The target is the molecular chaperone Hsp90 from an Oscillospiraceae bacterium.

Target sequence: MTAEKKNELVQAVLDAPSACPEFKECAKAYLEANEADKAEKAKILIAEAKEDISPIDGTIEFFASDMGKSFFGEEIAAQKLAHAKEIKAQGALYCDCPGCTAAKALIDNEEEFLA

Starting nanobody, numbered sequentially along the chain: QVQLVESGGGLVQAGDSLRLSCAASGLDFDYAIMGWFRQAPGREREFVASINSDGIPNYGTDSVKGRFAISRDNAKNTMYLQMNSLKPEDTAVYYCAAVDDDAHSARKFYWGQGTQVTVSS

Folding the sequences together gives this model.
């Protein structure tokens, strides 16, 4: 994987509104690191992506919960729940929000990203 | 790191008003969903209100909906809860909470330390 392609995967994290501050911080640290430090920052970023990615059943459970309904409101929570159930029925294993999409791209390419 | 700091709590009499503030740092406040929860002794933490990045509020129960007003000031990275017509049953520790735009689990909620509100009869 070229350095340009690696940076594109990481930039997707920064561009994702749904990526949490810790994930974005790891992404910034990677992009800002000099070549001697990039390998360490890449490992930290992959670990954060694995911690942050939401399995689709976890997403379903959250938006069905009282917490999800209360914090987002019943209408928005129901919309997000229905979407999560729909993509699960189509074979999705993870939430498809921009943050989880960026995390999945890193995880799926972990070996080449760390090489 | 994310920090949420509540202020404005205190001891008041029934019928009084209080305004709580939550100052936020370490997150992208413009895109965060902000909210208030409360917990009275021996009770579960209760949702009070939230406000999304577009400034649209959501209120927990009918008992607070006409008396409490949530707002945000993105220029100051601060959220507010205006509490009017306070009742003894509003006595609780009030917690500020925040999530990025699209939380997927409770693990990504950020919480303040809480501010005590006590309403005497």
């Amino acid at each position: 994987m070229t350095a340009e392609k690696k940076n594109e995967l990481v930039q997707a994290v920064l561009d994702a509104p749904s990526a949490c501050p810790e994930f974005k911080e790891c992404a910034k640290a990677y992009l800002e690191a000099n070549e001697a430090d990039k390998a360490e920052k890449a490992k930290i970023l992959i670990a954060e992506a694995k911690e942050d990615i939401s399995p689709i059943d976890g997403t379903i459970e959250f938006f069905a919960s009282d917490m999800g309904k209360s914090f987002f409101g019943e209408e928005i929570a129901a919309q997000k729940l229905a979407h999560a159930k729909e993509i699960k029925a189509q074979g999705a294993l993870y939430c498809d929000c921009p943050g989880c999409t960026a995390a999945k791209a890193l995880i799926d390419n972990e070996e080449e990203f760390l090489a | 790191q994310v920090q949420l700091v509540e202020s404005g709590g205190g001891l008041v009499q029934a019928g009084d008003s209080l305004r709580l503030s939550c100052a936020a740092s370490g997150l992208d406040f413009d895109y965060a969903i902000m909210g208030w929860f409360r917990q009275a002794p021996g009770r579960e933490r209760e949702f009070v209100a939230s406000i999304n990045s577009d400034g649209i509020p959501n209120y927990g129960t009918d008992s607070v909906k006409g008396r409490f007003a949530i707002s945000r000031d993105n220029a100051k990275n601060t959220m507010y809860l205006q509490m009017n017509s306070l009742k003894p049953e509003d006595t609780a520790v009030y917690y500020c909470a925040a999530v990025d735009d699209d939380a997927h689990s409770a693990r990504k909620f950020y919480w303040g330390q809480g501010t005590q509100v006590t309403v005497s009869s």

None of these binders has been made or assayed; all structures and binding effects are predictions.

Step 1 applies Asn58→Asp + Ser105→Gly + Arg107→Lys + Tyr110→Pro to the starting nanobody, the initial template. Predicted affinity falls sharply. In the template, Asn58 and Arg107 hydrogen-bond to the target backbone at Ser70 and Glu51, while Tyr110 lies against target Pro21 and bonds to Glu22. Proline cannot reproduce that tyrosine bond, but the variant has no reliable pose, and no single substitution can be blamed.

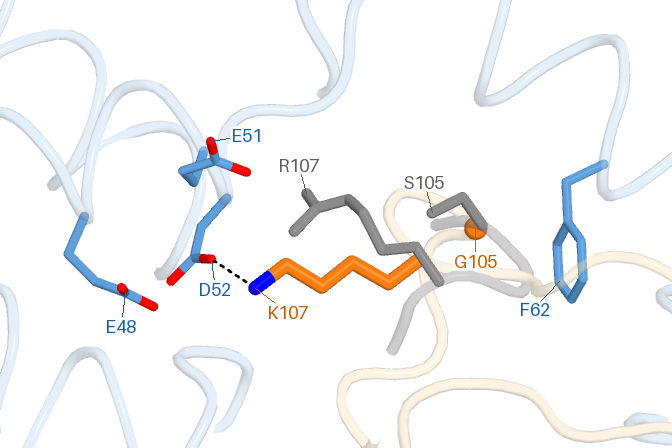
Arg107→Lys + Ser105→Gly, with old side chains gray, new ones orange, and target Glu48, Glu51, Asp52 and Phe62 blue. Here and below, any dashes link polar atoms that lie close in one sampled model; a bond that most other predictions lack is treated as absent in the text.

Step 2, Arg107→Tyr + Tyr110→Phe in CDR3, underperforms the template in silico. Tyr107 finds no stable partner to replace target Glu51, and Phe110, lacking a hydroxyl, loses the hydrogen bond to target Glu22. The salt bridge from binder Asp102 to target Lys80 also disappears, so lost polar contacts are a plausible cause.

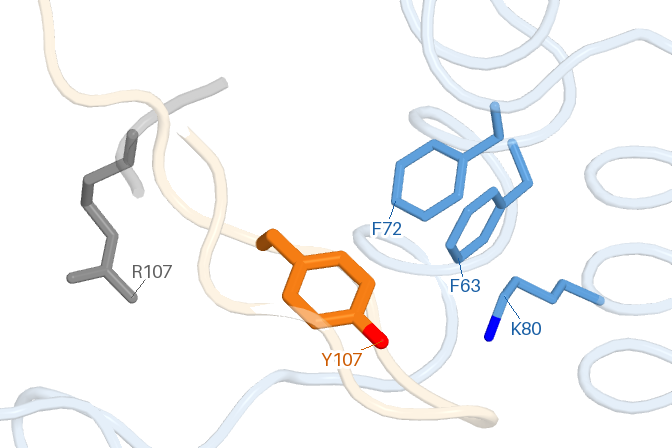
Arg107→Tyr, with the old binder overlaid on the new pose, and target Phe63, Phe72 and Lys80.

Step 3 makes Asp101→Glu in CDR3, and predicted affinity holds steady. The longer side chain keeps its charge and only grazes target Phe72 and Lys80. The template stays.

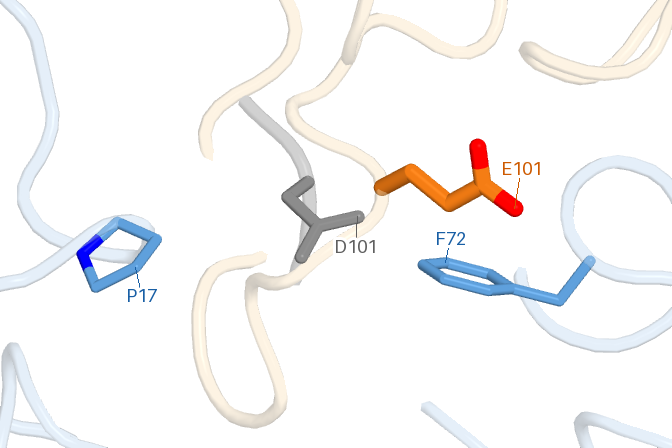
Asp101→Glu with target Pro17 and Phe72.

In step 4, Ile33→Val + Ala103→Gly outperforms the template in silico. In CDR1, the smaller Val33 still rests against target Phe71 and Phe72. In CDR3, Gly103 gives up alanine's packing against target Phe62 and Phe72, yet binder Tyr31 now meets target Pro17, and the backbone of binder Asp101 bonds to target Lys80. Trimming may let the loops settle differently. Both substitutions enter the template, their contributions unseparated.

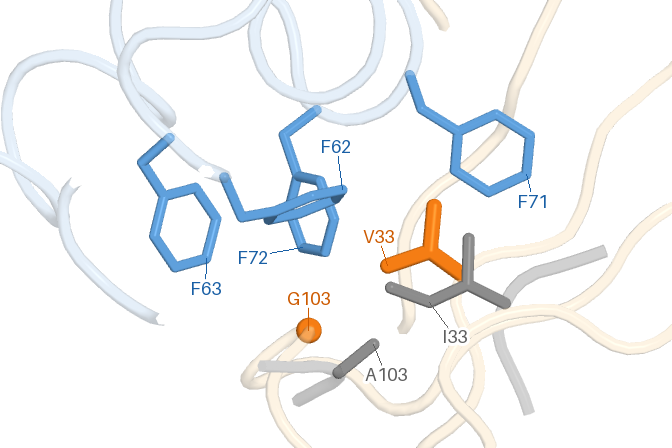
Ile33→Val + Ala103→Gly with target Phe62, Phe63, Phe71 and Phe72.

Step 5 combines Asp28→Ile + Val33→Pro + Ser105→Tyr + Tyr110→Phe, and predicted affinity drops steeply. Of the replaced residues, only Val33 has substantial contacts, with target Phe71 and Phe72. Proline might distort CDR1, or tyrosine crowd CDR3, but the new complex is too uncertain to tell.

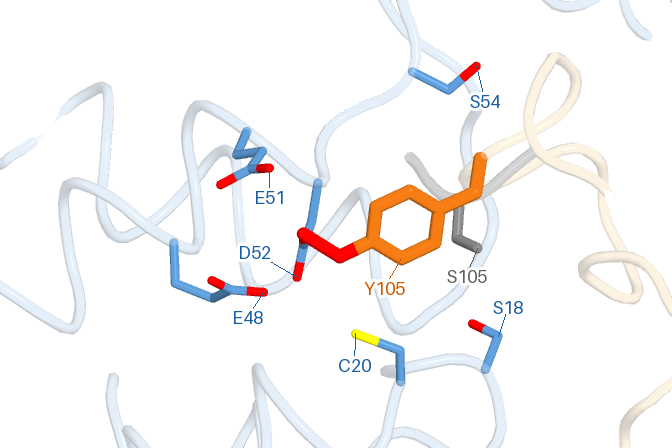
Ser105→Tyr with target Ser18, Cys20, Glu51, Asp52 and Ser54.

Step 6, Leu27→Phe + Met34→Ile + Asp100→Asn + Asp101→Glu, performs about like the template in silico. The two CDR1 positions remain marginal, and Glu101 keeps the backbone bond to target Lys80. Asn100 adds hydrogen bonds to the target backbone at Pro17 and Ser18, perhaps merely replacing bonds to water. The set is not kept.

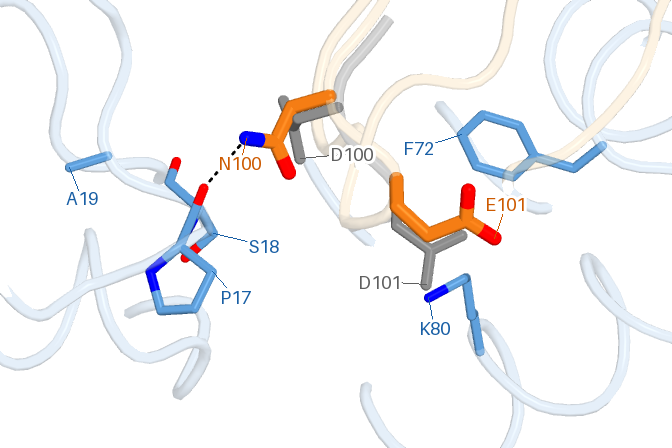
Asp100→Asn + Asp101→Glu with target Pro17, Ser18, Phe72 and Lys80.

With Tyr31→Ser + Met34→Val + Asp100→Met + Asp101→Glu in step 7, predicted affinity rises. Met100 settles against target Ser18, which aspartate only brushes, and binder Ala106 gains contact with target Phe62. Against that, Ser31 loosens contact with target Pro17 and Glu101 loses the bond to target Lys80, while Val34 stays peripheral. A flexible nonpolar side chain may suit the target loop around Ser18, though methionine is not tested alone. All four substitutions are carried forward.

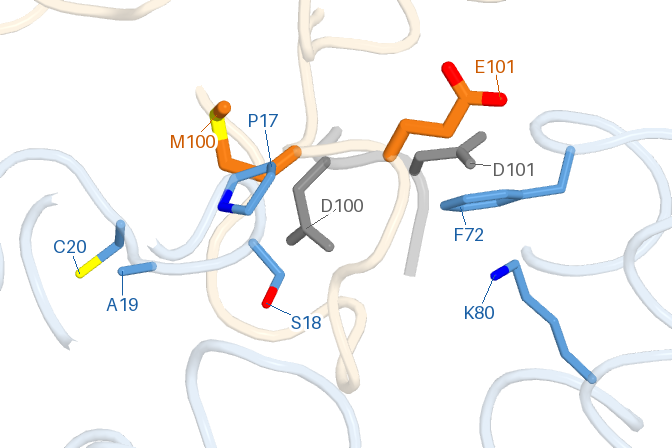
Asp100→Met + Asp101→Glu with target Pro17 through Cys20, Phe72 and Lys80.

Step 8 changes the CDR2 position Ser50→Leu, which underperforms by a wide margin in silico. Serine both touches target Phe71 and hydrogen-bonds to its backbone. Leucine has no hydroxyl and needs more room, a likely explanation, although there is no dependable pose to check it against.

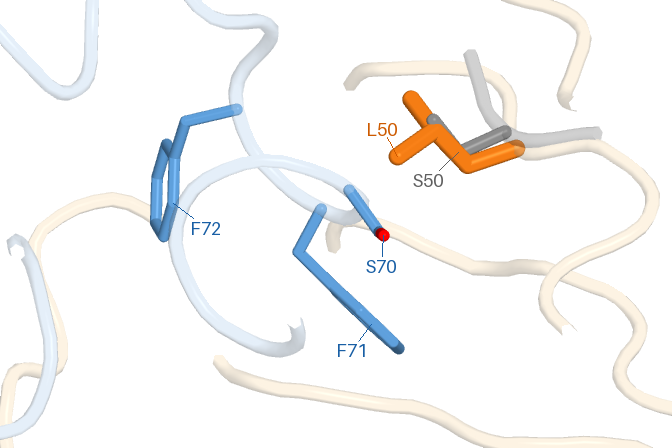
Ser50→Leu with target Ser70, Phe71 and Phe72.

Step 9, Arg107→Gln, leaves predicted affinity essentially unchanged. Arginine in this template only skims target Gly58, whereas glutamine bonds to its backbone and leans on target Phe62. The added contacts do not explain the level result, and Arg107 remains.

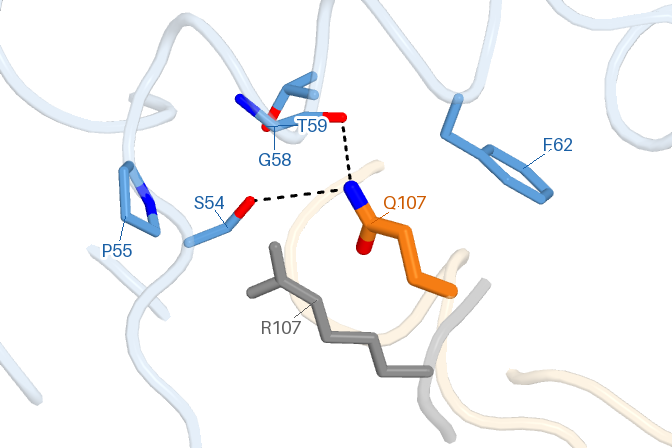
Arg107→Gln with target Ser54, Gly58, Thr59 and Phe62.

Step 10 pairs Ser50→Gly + Gly103→Glu and brings a large fall in predicted affinity. Gly50 loses both the bond and the packing with target Phe71. Glu103 scarcely reaches target Lys80, and binder Met100 comes off target Ser18. Either the missing hydroxyl or the added charged bulk could be responsible.

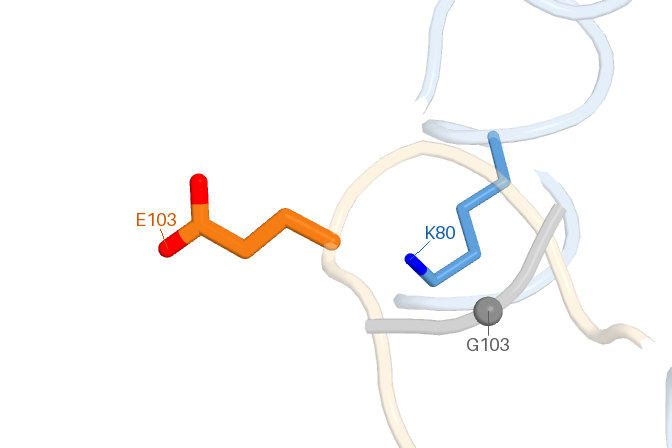
Gly103→Glu, with the old binder superposed on the new pose, and target Lys80.

In step 11, Asn58→Leu in CDR2 underperforms in silico. Asparagine sits lightly beside target Ser70, Phe71 and Gly73, while leucine packs against Phe72, and further contacts appear elsewhere. These gains do not account for the decline. Possibly the nearby target backbone prefers a polar neighbor.

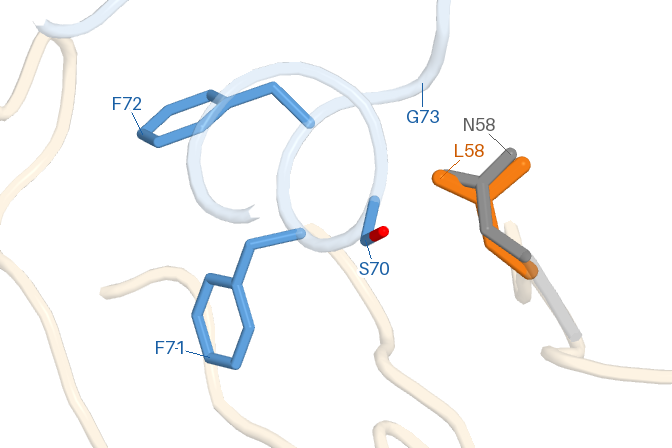
Asn58→Leu with target Ser70 through Gly73.

Step 12 tries Gly103→Asp, and predicted affinity falls. Aspartate makes only glancing contact with target Ser18, while binder Met100 loses its packing there and binder Asp102 loses its salt bridge to target Lys80. Another acid beside binder Glu101 and Asp102, or the loss of glycine's flexibility, may unsettle CDR3.

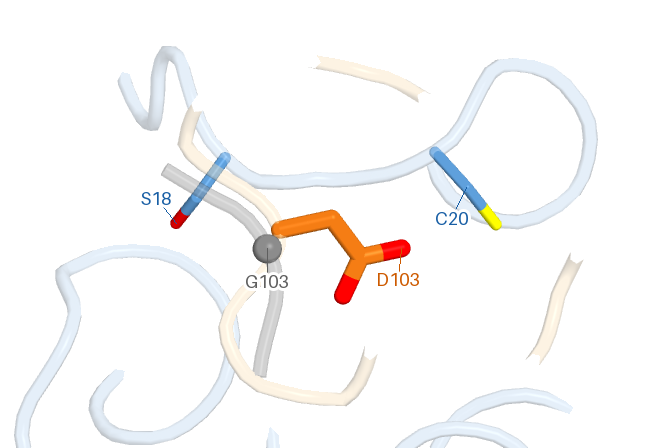
Gly103→Asp with target Ser18 and Cys20.

Step 13 introduces Ala106→Glu in CDR3, and the variant outperforms the template in silico. Contact moves from target Phe62 to Met67, and binder Asp102 regains packing against target Cys97. No new salt bridge appears, so the benefit may come from reach: glutamate's methylene groups can lie against a nonpolar side chain while its charge stays in water. Glu106 joins the template.

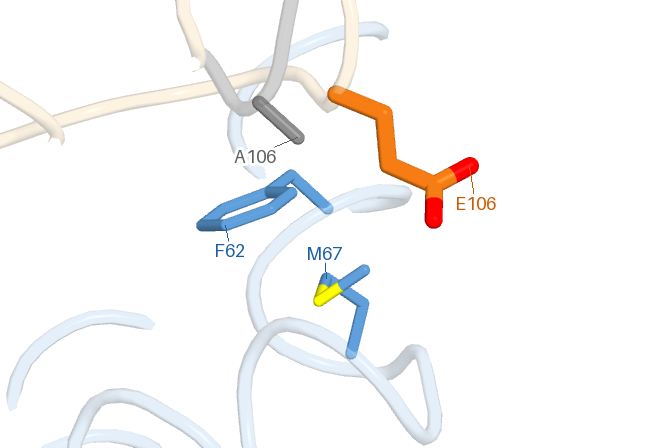
Ala106→Glu with target Phe62 and Met67.

After Leu27→Gln + Ser50→Ile + Gly103→Pro + Phe109→Ile in step 14, predicted affinity falls markedly. Gln27 stays peripheral, Pro103 packs against target Phe62 and Phe72, and Ile109 retains phenylalanine's partners, target Phe62, Met67 and Phe71. However, Ile50 loses the bond to the Phe71 backbone, and binder Val2, Ser31 and Val33 each shed a contact. The missing bond fits the earlier results at position 50, but any of the four substitutions may contribute.

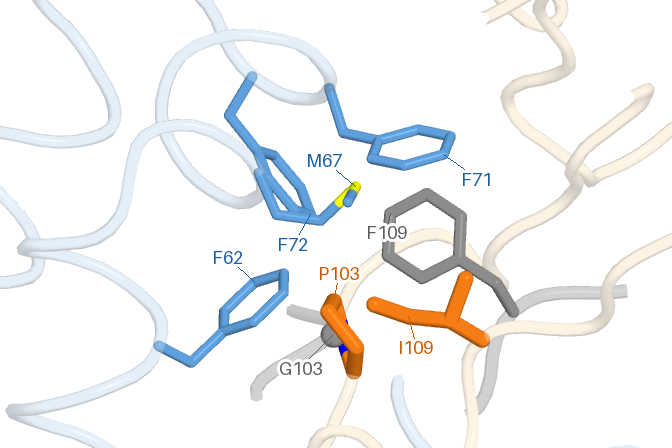
Phe109→Ile + Gly103→Pro with target Phe62, Met67, Phe71 and Phe72.

Step 15, Val99→Phe + Met100→Tyr in CDR3, heavily underperforms in silico. Phe99 adds target Phe62 to valine's partners, Phe71 and Phe72, while Tyr100 trades target Ser18 for Cys20. The nanobody shifts, and although its Glu101 gains a salt bridge to target Lys80, its Ala97, Asp102 and His104 lose target Phe71, Cys97 and Cys95, respectively. Together, the rings seem too bulky for the existing fit.

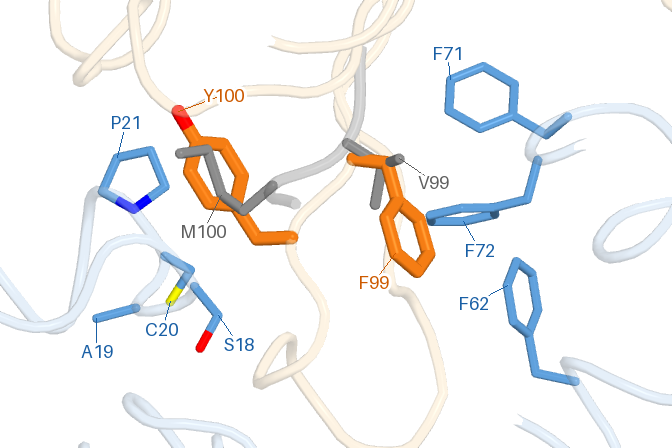
Val99→Phe + Met100→Tyr with target Ser18, Cys20, Pro21, Phe62, Phe71 and Phe72.

Step 16 places Ser31→Glu + Gly35→Met in CDR1. Predicted affinity ends far below the template's. Glu31 touches target Pro17, as serine does in this template. Met35 presses on target Phe71, while binder Ala97 and Val99 lose contact with it, suggesting that methionine displaces existing packing.

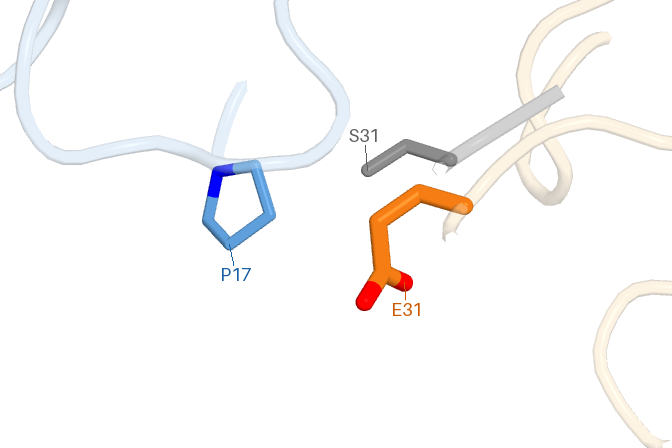
Ser31→Glu with target Pro17.

In step 17, Asp28→Thr + Asn58→Leu + Val99→Pro + Ser105→Tyr strongly underperforms in silico. Thr28 makes no lasting contact, Pro99 keeps valine's partners, and Leu58 forfeits the bond to the target's Ser70 backbone. Tyr105 lodges against target Phe62 and Phe72, but the pose moves, and binder Ser31, Ala97 and Met100 each lose a contact. The new packing may come at the expense of the wider fit.

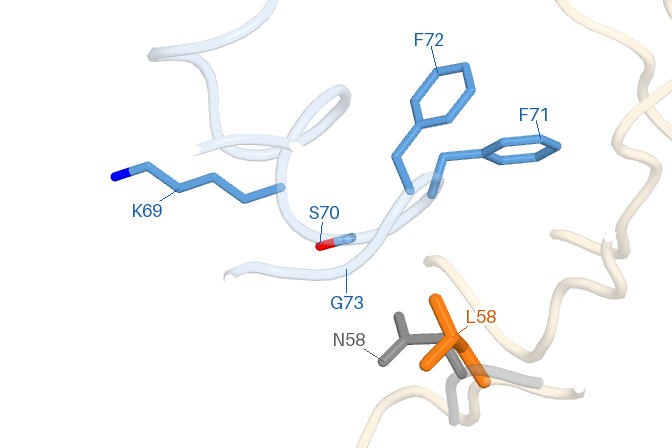
Asn58→Leu with target Lys69 through Gly73.

The best design is the template from step 13, carrying Tyr31→Ser + Ile33→Val + Met34→Val + Asp100→Met + Asp101→Glu + Ala103→Gly + Ala106→Glu. It far outperforms the starting nanobody in silico, and its interface is modelled with confidence.

Final sequence: QVQLVESGGGLVQAGDSLRLSCAASGLDFDSAVVGWFRQAPGREREFVASINSDGIPNYGTDSVKGRFAISRDNAKNTMYLQMNSLKPEDTAVYYCAAVMEDGHSERKFYWGQGTQVTVSS

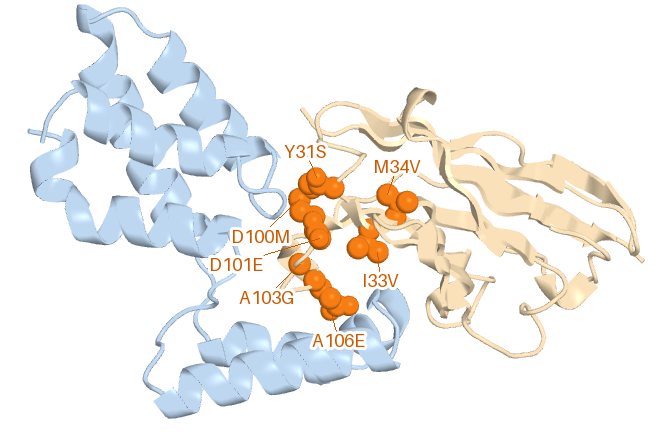
The whole final complex, with the target pale blue, the binder pale orange, and side chains that differ from the start as orange spheres.

For this target, the predictions favor a close nonpolar fit around its Phe62, Met67, Phe71 and Phe72. The binder supplies it through aromatic Phe37 and Phe47 in the framework and Phe109 in CDR3, together with compact Val33, Ala97 and Val99. Beside them, small polar Ser50 and Asn58 hydrogen-bond to the target backbone at Phe71 and Ser70, and leucine at either position lowers predicted affinity.

Around this core, the favored design pairs acidic Asp102 with target Lys80, basic Lys108 with target Asp52, and Tyr110 with target Pro21 and Glu22, while its His104 rests against target Ser54, Thr59, Cys95 and Cys97. Glu106, reaching target Met67, is the only predicted gain isolated to one substitution. Flexible Met100 and Gly103 are supported as parts of combinations.

The predictions argue against replacing binder Ser50 or putting an acid at position 103. Less directly, they disfavor extra bulk at 35, paired aromatics at 99 and 100, and new prolines in the binding loops, all tested only in combinations. They tend to reward substitutions that preserve the fit around target Phe71, and added contacts alone are no guarantee of higher predicted affinity.